# Substitutions in an antibody Fv against isomaltosyltransferase

The target was isomaltosyltransferase (CtsY) from Sporosarcina globispora, possibly a single domain of it. Its site spanned strands and loops, mixing small polar and acidic residues with glycines and a few hydrophobic side chains.

Target sequence: VEYEAEFGVQSGVSTNTNHAGYTGTGFVDGFETLGDNVAFDVSVKAAGTYTMKVRYSSGAGNGSRAIYVNNTKVTDLALPQTTSWDTWGTATFSVSLSTGLNTVKVSYDGTSSLGINFDNIAIV

Starting Fv: VH: EVQLVESGGGLVQPGRSLRLSCAASGFTFDDYAIHWVRLAPGKGLEWVSGISWDSGSIGYADSVKGRFTISRDNAKNSLYLQMNSLRAEDTALYYCAKDRWHRKESYAFDVWGQGTTVTVSS VL: QSVVTQPPSASGSLGQSVTISCTGTSSDVGGAIYVSWYQQHPGKAPKLMIFKVSKRPSGVPDRFSGSKSGNTASLTVSGLQAEDEADYYCSSYAGSNLVFGGGTKLTVL

Predicted structure:
């Protein structure tokens, strides 16, 4: 199941289309102020460990974003540099999810770095 | 200390060409997108063209598309605007302007040059 | 074809507040976070006063503030001082183009 970034709940960020190769109707950028984020309601039928992936572009260098689940930080996700802002990479992480609804956030916090373009997040 | 200095403006007849230059100093030029913005009397500021730090993304205003070409030489810390088929409405003070964000577009320009004047008149 | 509209002039007395509007559409001003404001004194280059709708660069006094509601971005200048008399331009990213408003001449009375 893929969650398009432009359909997440956006705080301090915006949907844009000025780079090629995104899925859906756009991508999200504008992460630069602490607390800027996109949040998703992710529902699973059973509690457990899930592998999730982020599709992103990081044309300026090796970036990072914090991942929060149900308001608890679970990791600082490394987002290795892509060849350009029109080139997209995938980064994966493991997360424990509860049965039913979980709020997953891709967030710019005090350990985050660089601008990135965020296309979608998915359960692998 | 961070500076952008435009040059190459002048008086030219319609239909002719002119090449503007912008010399940068005091910052790492190849980490920033740079733009041309012009100011015409009575019309205010108009974005003309922009180019990413690595030349991988280039944009033009509709009014100049097909006539103007933006380029940069990162080894020389220089931005250029080749202006062909000039028209009277291209008359303006031309600024180069630096995007504020490191290797990403933010469309906010934190450093501007003093400008160079282009007059297109018969 | 994107057009971003500003009033051609605005005025206020020393110490008062003035708000300058920047109106576009849902696809430019309304939907974008790339709204900036520039101040330009005669004979000088523009100076960035506000970016990302409401953020101030270092060195810009907090009496300059930005906001957005619907398709209108606003620059508010409070506690007006004589040096605030200048031209003010908004800009917004519109599709593949950056668009400036037509400018507002602010007069301090």
């Amino acid at each position: 199941v893929e969650y398009e970034a432009e359909f997440g709940v956006q705080s301090g960020v915006s949907t844009n289309t000025n780079h090629a190769g995104y899925t859906g109707t756009g991508f999200v950028d504008g992460f630069e102020t602490l607390g800027d984020n996109v949040a998703f309601d992710v529902s699973v039928k059973a509690a457990g460990t899930y592998t999730m992936k982020v599709r992103y572009s990081s044309g300026a260098g090796n970036g990072s974003r914090a991942i929060y689940v149900n308001n608890t930080k679970v990791t600082d996700l490394a987002l290795p540099q892509t060849t350009s802002w029109d080139t997209w990479g995938t980064a994966t992480f493991s997360v424990s999810l509860s049965t039913g609804l979980n709020t997953v956030k891709v967030s710019y916090d005090g350990t985050s770095s660089l601008g990135i373009n965020f296309d979608n997040i998915a359960i692998v | 200390e961070v500076q952008l200095v435009e040059s190459g403006g002048g008086l030219v007849q319609p239909g002719r060409s002119l090449r503007l230059s912008c010399a940068a100093s005091g910052f790492t030029f190849d980490d920033y997108a740079i733009h041309w913005v012009r100011l015409a009397p009575g019309k205010g500021l108009e974005w003309v063209s922009g180019i990413s730090w690595d030349s991988g993304s280039i944009g033009y205003a509709d009014s100049v598309k097909g006539r103007f070409t933006i380029s940069r030489d990162n080894a020389k810390n220089s931005l250029y605007l080749q202006m062909n088929s000039l028209r009277a409405e291209d008359t303006a003070l031309y600024y180069c302007a630096k995007d504020r964000w490191h290797r990403k577009e933010s469309y906010a320009f934190d450093v501007w040059g003093q400008g160079t004047t282009v007059t297109v008149s018969s | 074809q994107s057009v971003v509209t500003q009033p051609p002039s605005a005025s206020g007395s020393l110490g008062q507040s003035v708000t300058i509007s920047c109106t576009g559409t849902s696809s430019d001003v309304g939907g974008a976070i790339y709204v900036s404001w520039y101040q330009q004194h005669p004979g000088k280059a523009p100076k960035l006063m506000i970016f990302k709708v409401s953020k101030r660069p270092s060195g810009v006094p907090d009496r300059f503030s930005g906001s957005k509601s619907g398709n209108t971005a606003s620059l508010t200048v409070s506690g007006l001082q004589a040096e605030d008399e200048a031209d003010y331009y908004c800009s917004s990213y519109a599709g593949s183009n950056l668009v400036f408003g037509g400018g507002t001449k602010l007069t301090v009375l």

All structures and outcomes were model predictions, and none was tested experimentally. HC and LC mark the binder's heavy and light chains, each numbered sequentially.

## HC K104Y

HC Lys104, in CDR-H3, formed a salt bridge with target Asp29, hydrogen-bonded to Asn117 and lay against Trp85 and Gly115. Relative to the starting parent, tyrosine lowered predicted affinity. The mutant could not be placed reliably, but a neutral ring would presumably forfeit the charge pairing with Asp29. Lysine stayed.

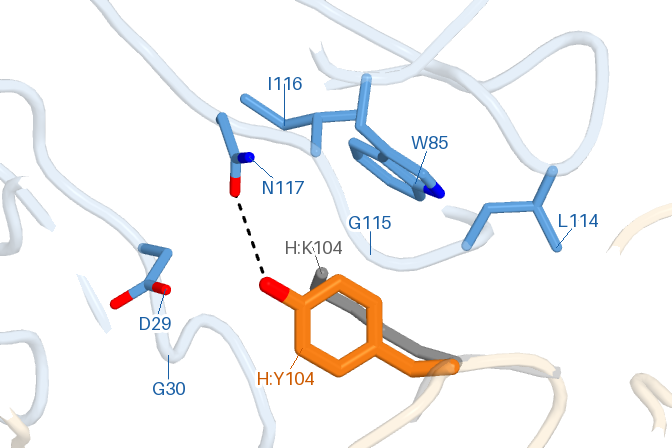
HC K104Y near target Asp29, Trp85 and Asn117, with the old side chain gray, the new one orange and target residues blue. Dashes in these pictures mark polar contacts in a single prediction; the text goes by what most predictions agree on, which may be fewer bonds.

## LC I33N

LC Ile33, in CDR-L1, rested on target Val13 and Ser14. Predicted affinity for the I33N mutant went up. Asn33 kept only the Ser14 contact, while LC Phe51 gained packing with target Glu32. A polar amide may have suited this serine, threonine and asparagine stretch better than a hydrocarbon. This mutant became the parent.

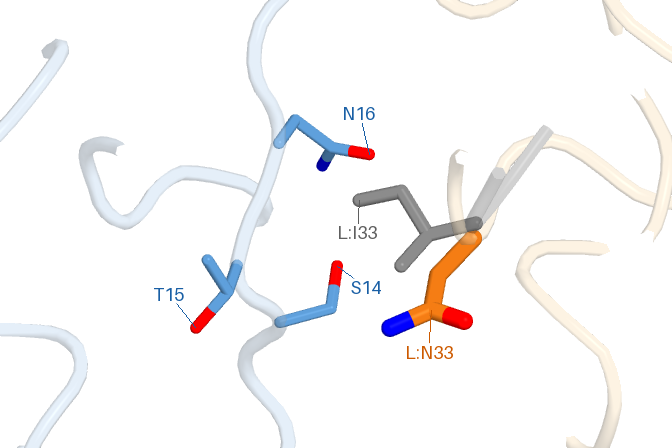
LC I33N beside target Ser14, Thr15 and Asn16.

## HC H102F/K104F

HC His102 grazed target Ala60, and HC Lys104 held its links to target Asp29 and Asn117. The paired phenylalanines were computed to be strongly destabilizing for binding. No dependable pose emerged. Losing the lysine's charge again seemed a likely contributor, though the two effects could not be separated.

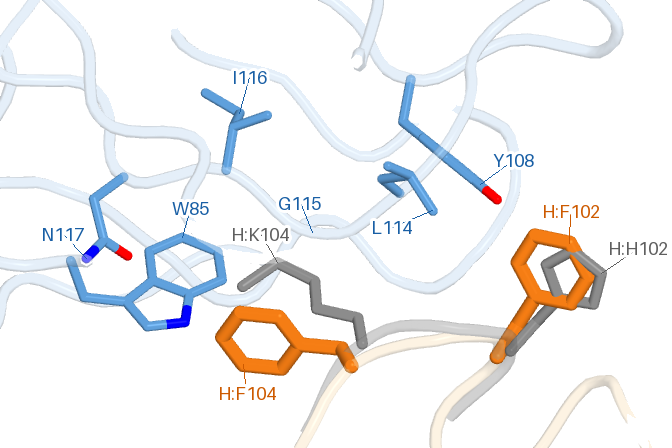
HC H102F/K104F with target Trp85, Leu114 and Asn117.

## LC Y34H

LC Tyr34 lay against target Asn16 and Asp29 and hydrogen-bonded to the latter. With histidine, modelled affinity fell far below the parent's. The geometry was uncertain, but the shorter side chain may have been unable to reach the carboxylate as the tyrosine hydroxyl had.

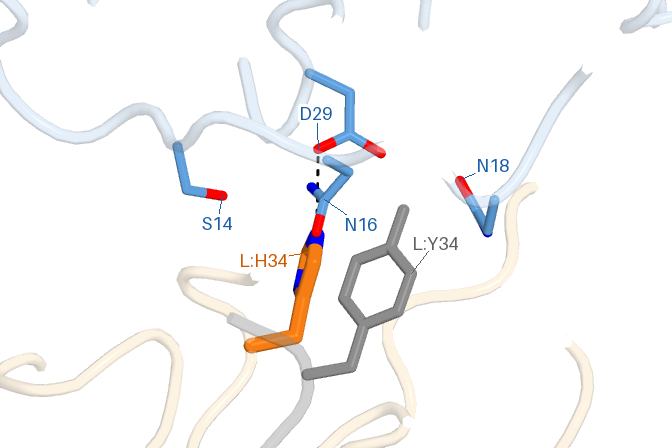
LC Y34H with target Asn16, Asn18 and Asp29.

## HC W101K

HC Trp101 covered target Gly30 and Glu32. Predicted affinity for the W101K mutant dropped sharply, and no trustworthy pose was found. A flexible lysine probably could not replace a broad ring lying over glycine, even with an acidic residue nearby.

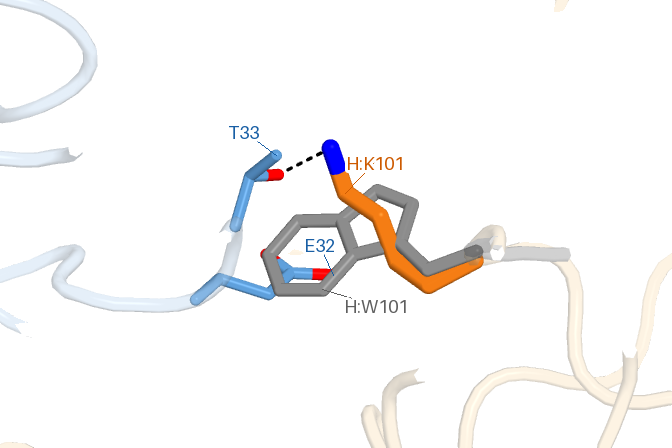
HC W101K near target Glu32 and Thr33.

## HC H102V/R103I

HC His102 only brushed target Ala60, whereas HC Arg103 packed against it and made a backbone hydrogen bond to target Trp85. The pair was predicted to destabilize binding severely. Without a reliable pose, one tentative reading was that adjacent beta-branched residues distorted CDR-H3.

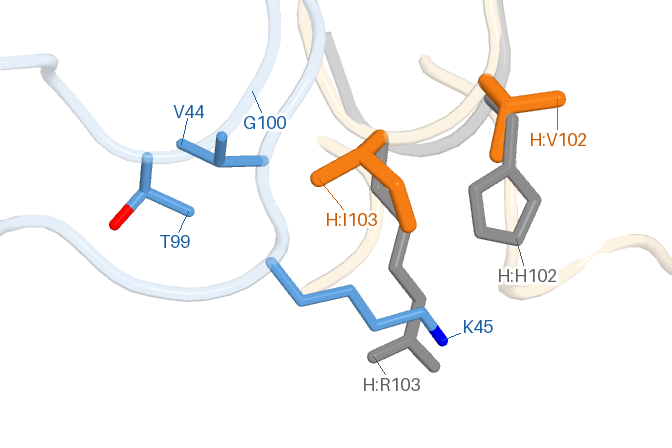
HC H102V/R103I, with the parent overlaid on the new pose, near target Val44, Lys45 and Thr99.

## HC H102K/R103W

The same two residues, facing target Ala60 and Trp85, became lysine and tryptophan. Relative to the parent, expected affinity was greatly lowered. The binding mode was again unresolved. Moving the positive charge one position along apparently did not compensate, but neither substitution could be blamed alone.

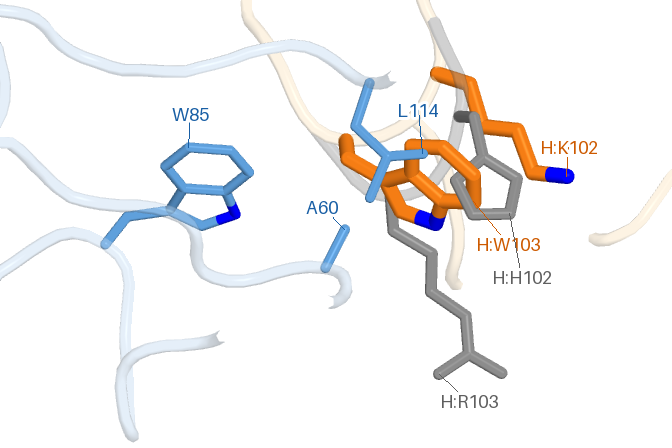
HC H102K/R103W with target Ala60, Trp85 and Leu114.

## HC H102Y/LC A32Y

HC His102 and LC Ala32 made only glancing contact with target Ala60 and Asn16, respectively. Predicted affinity for the double mutant rose. HC Tyr102 packed against target Ala60 and Leu114, and LC Tyr32 against target Asn18.

Elsewhere, HC Glu105 gained a hydrogen bond to target Asn18 but approached the like-charged Asp29, and LC Lys52 lost its salt bridge to target Glu32. The rings plausibly covered enough unused surface to outweigh these costs, although their separate contributions were unknown. Both were carried forward.

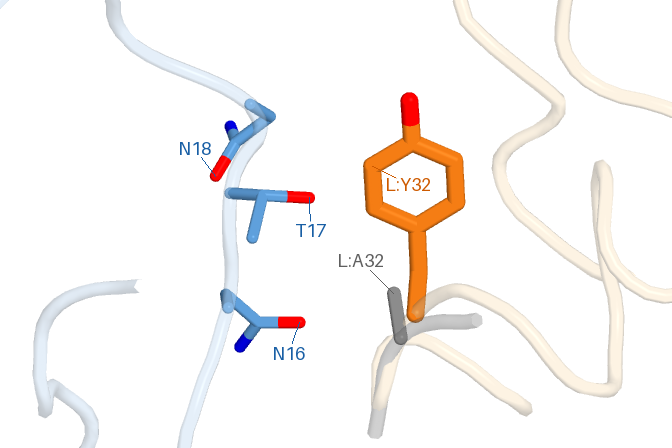
LC A32Y beside target Asn16, Thr17 and Asn18.

## LC Y32A/Y34E

In the new parent, both tyrosines touched target Asn18, and LC Tyr34 hydrogen-bonded to target Asn18 and Asp29. The computed verdict was a large loss of binding strength. LC Ala32 merely skimmed target Ser14, and LC Glu34 found no stable partner. Removing two rings and bringing a negative charge toward Asp29 offered a likely explanation.

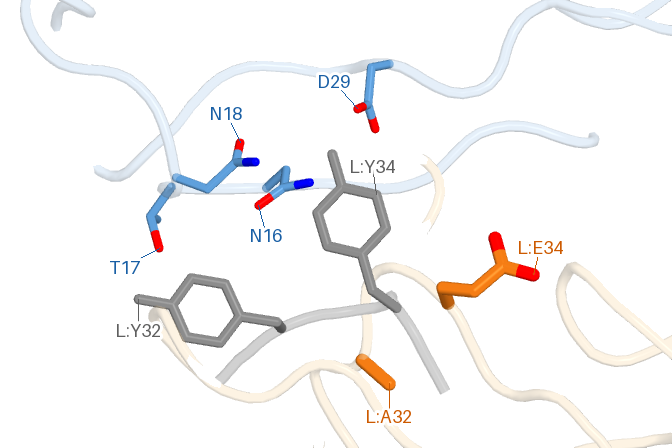
LC Y32A/Y34E with target Asn16, Asn18 and Asp29.

## HC Y102D/LC Y32A

HC Tyr102 sat on target Ala60 and Leu114, and LC Tyr32 on target Asn18. Replacing both left modelled affinity far below the parent's. No pose was dependable. Aspartate would seem poorly matched to a nonpolar patch, though the missing LC ring could also have mattered.

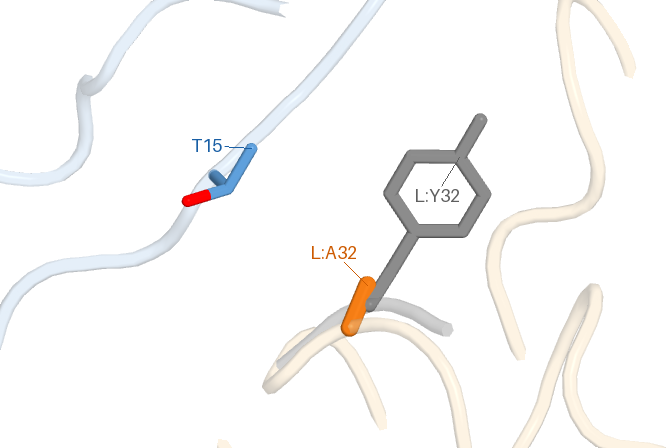
LC Y32A near target Thr15.

## HC R103T/LC Y32A

HC Arg103 contacted target Ala60 and Trp85, while LC Tyr32 covered target Asn18. Predicted affinity for this mutant went down steeply. HC Thr103 met target Ala60 and Leu114 and hydrogen-bonded to the Gly115 backbone, while LC Ala32 scarcely reached target Ser14.

The pose shifted: HC Trp53 left target Trp85 for Gly59 and Ala60, and HC Trp101 and Tyr102 lost their packing with target Gly30 and Ala60, respectively. The new contacts apparently did not repay those displaced.

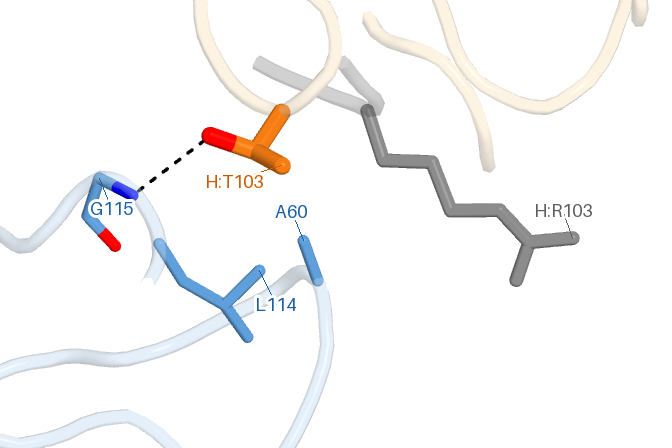
HC R103T with target Ala60, Leu114 and Gly115.

## LC K52Y

LC Lys52, in CDR-L2, touched target Gly30 and hydrogen-bonded to the Gly12 and Gly30 backbones. Tyrosine was predicted to be strongly stabilizing for binding. It packed against target Val13, Ser14, Asp29 and Gly30, hydrogen-bonding to the backbones of the last three and to the Asp29 side chain.

LC Lys55 also gained a bond to the target Gly30 backbone, LC Tyr34 gained one to target Asn16, and HC Glu105 no longer sat close to target Asp29. Since Lys52 had no salt bridge in this parent, its charge was probably a small price for a ring offering both packing and a hydroxyl. This mutant became the parent.

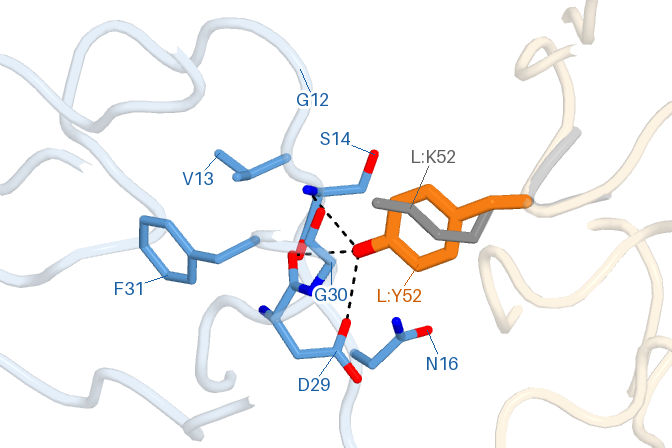
LC K52Y among target Val13, Ser14, Asp29 and Gly30.

## LC G31T

LC Gly31 lightly touched target Thr17. Relative to the parent, threonine lowered predicted affinity. It only brushed target Thr15, Asn16 and Thr17, while LC Asn33, Tyr34 and Tyr52 each lost a hydrogen bond. Glycine may have allowed a loop shape that kept those bonds aligned, and it was retained.

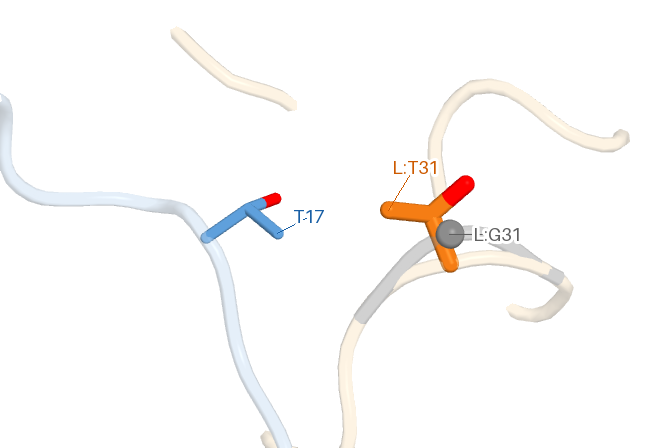
LC G31T beside target Thr17.

## HC Y102F

HC Tyr102 lay against target Ala60 and Leu114. Predicted affinity for the Y102F mutant stayed about the same. Phenylalanine kept both contacts, suggesting that the hydroxyl added little on this nonpolar patch. The parent was kept.

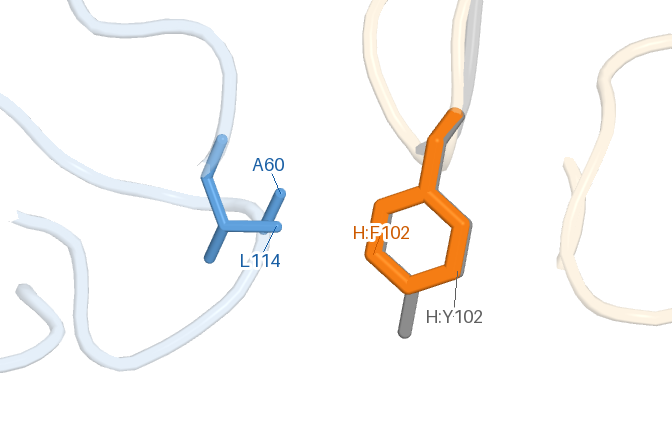
HC Y102F with target Ala60 and Leu114.

## The design with HC H102Y and LC A32Y/I33N/K52Y

This combination was the best overall, with a confidently modelled interface and far better predicted binding than the start.

Final Fv: VH: EVQLVESGGGLVQPGRSLRLSCAASGFTFDDYAIHWVRLAPGKGLEWVSGISWDSGSIGYADSVKGRFTISRDNAKNSLYLQMNSLRAEDTALYYCAKDRWYRKESYAFDVWGQGTTVTVSS VL: QSVVTQPPSASGSLGQSVTISCTGTSSDVGGYNYVSWYQQHPGKAPKLMIFYVSKRPSGVPDRFSGSKSGNTASLTVSGLQAEDEADYYCSSYAGSNLVFGGGTKLTVL

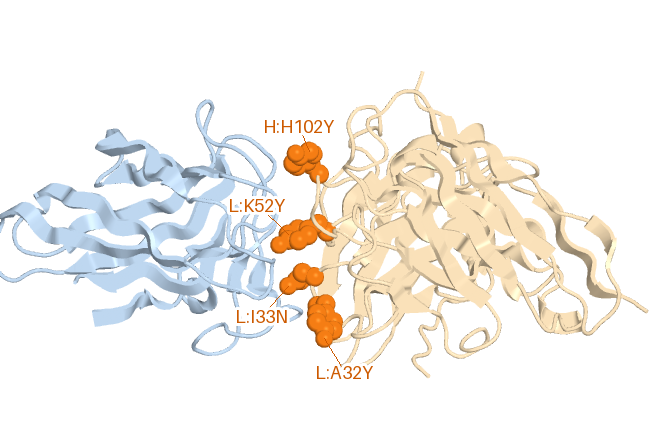
The final complex, with the target pale blue, the binder pale orange and side chains differing from the start as orange spheres.

The predictions favored surrounding target Asp29 with a positive charge at HC 104 and hydrogen-bonding tyrosines at LC 34 and 52. They also favored tryptophan at HC 101 over target Gly30, a small polar asparagine at LC 33 and glycine at LC 31. With less certainty, because the evidence came mainly from paired substitutions, they supported tyrosine or phenylalanine at HC 102 against target Ala60 and Leu114, tyrosine at LC 32 against target Asn18, and arginine at HC 103.

They disfavored replacing interface rings with charged or shorter side chains, and trading the HC 104 lysine for an aromatic residue. Added bulk appeared useful where it covered more target surface while preserving that lysine's salt bridge and the surrounding hydrogen bonds.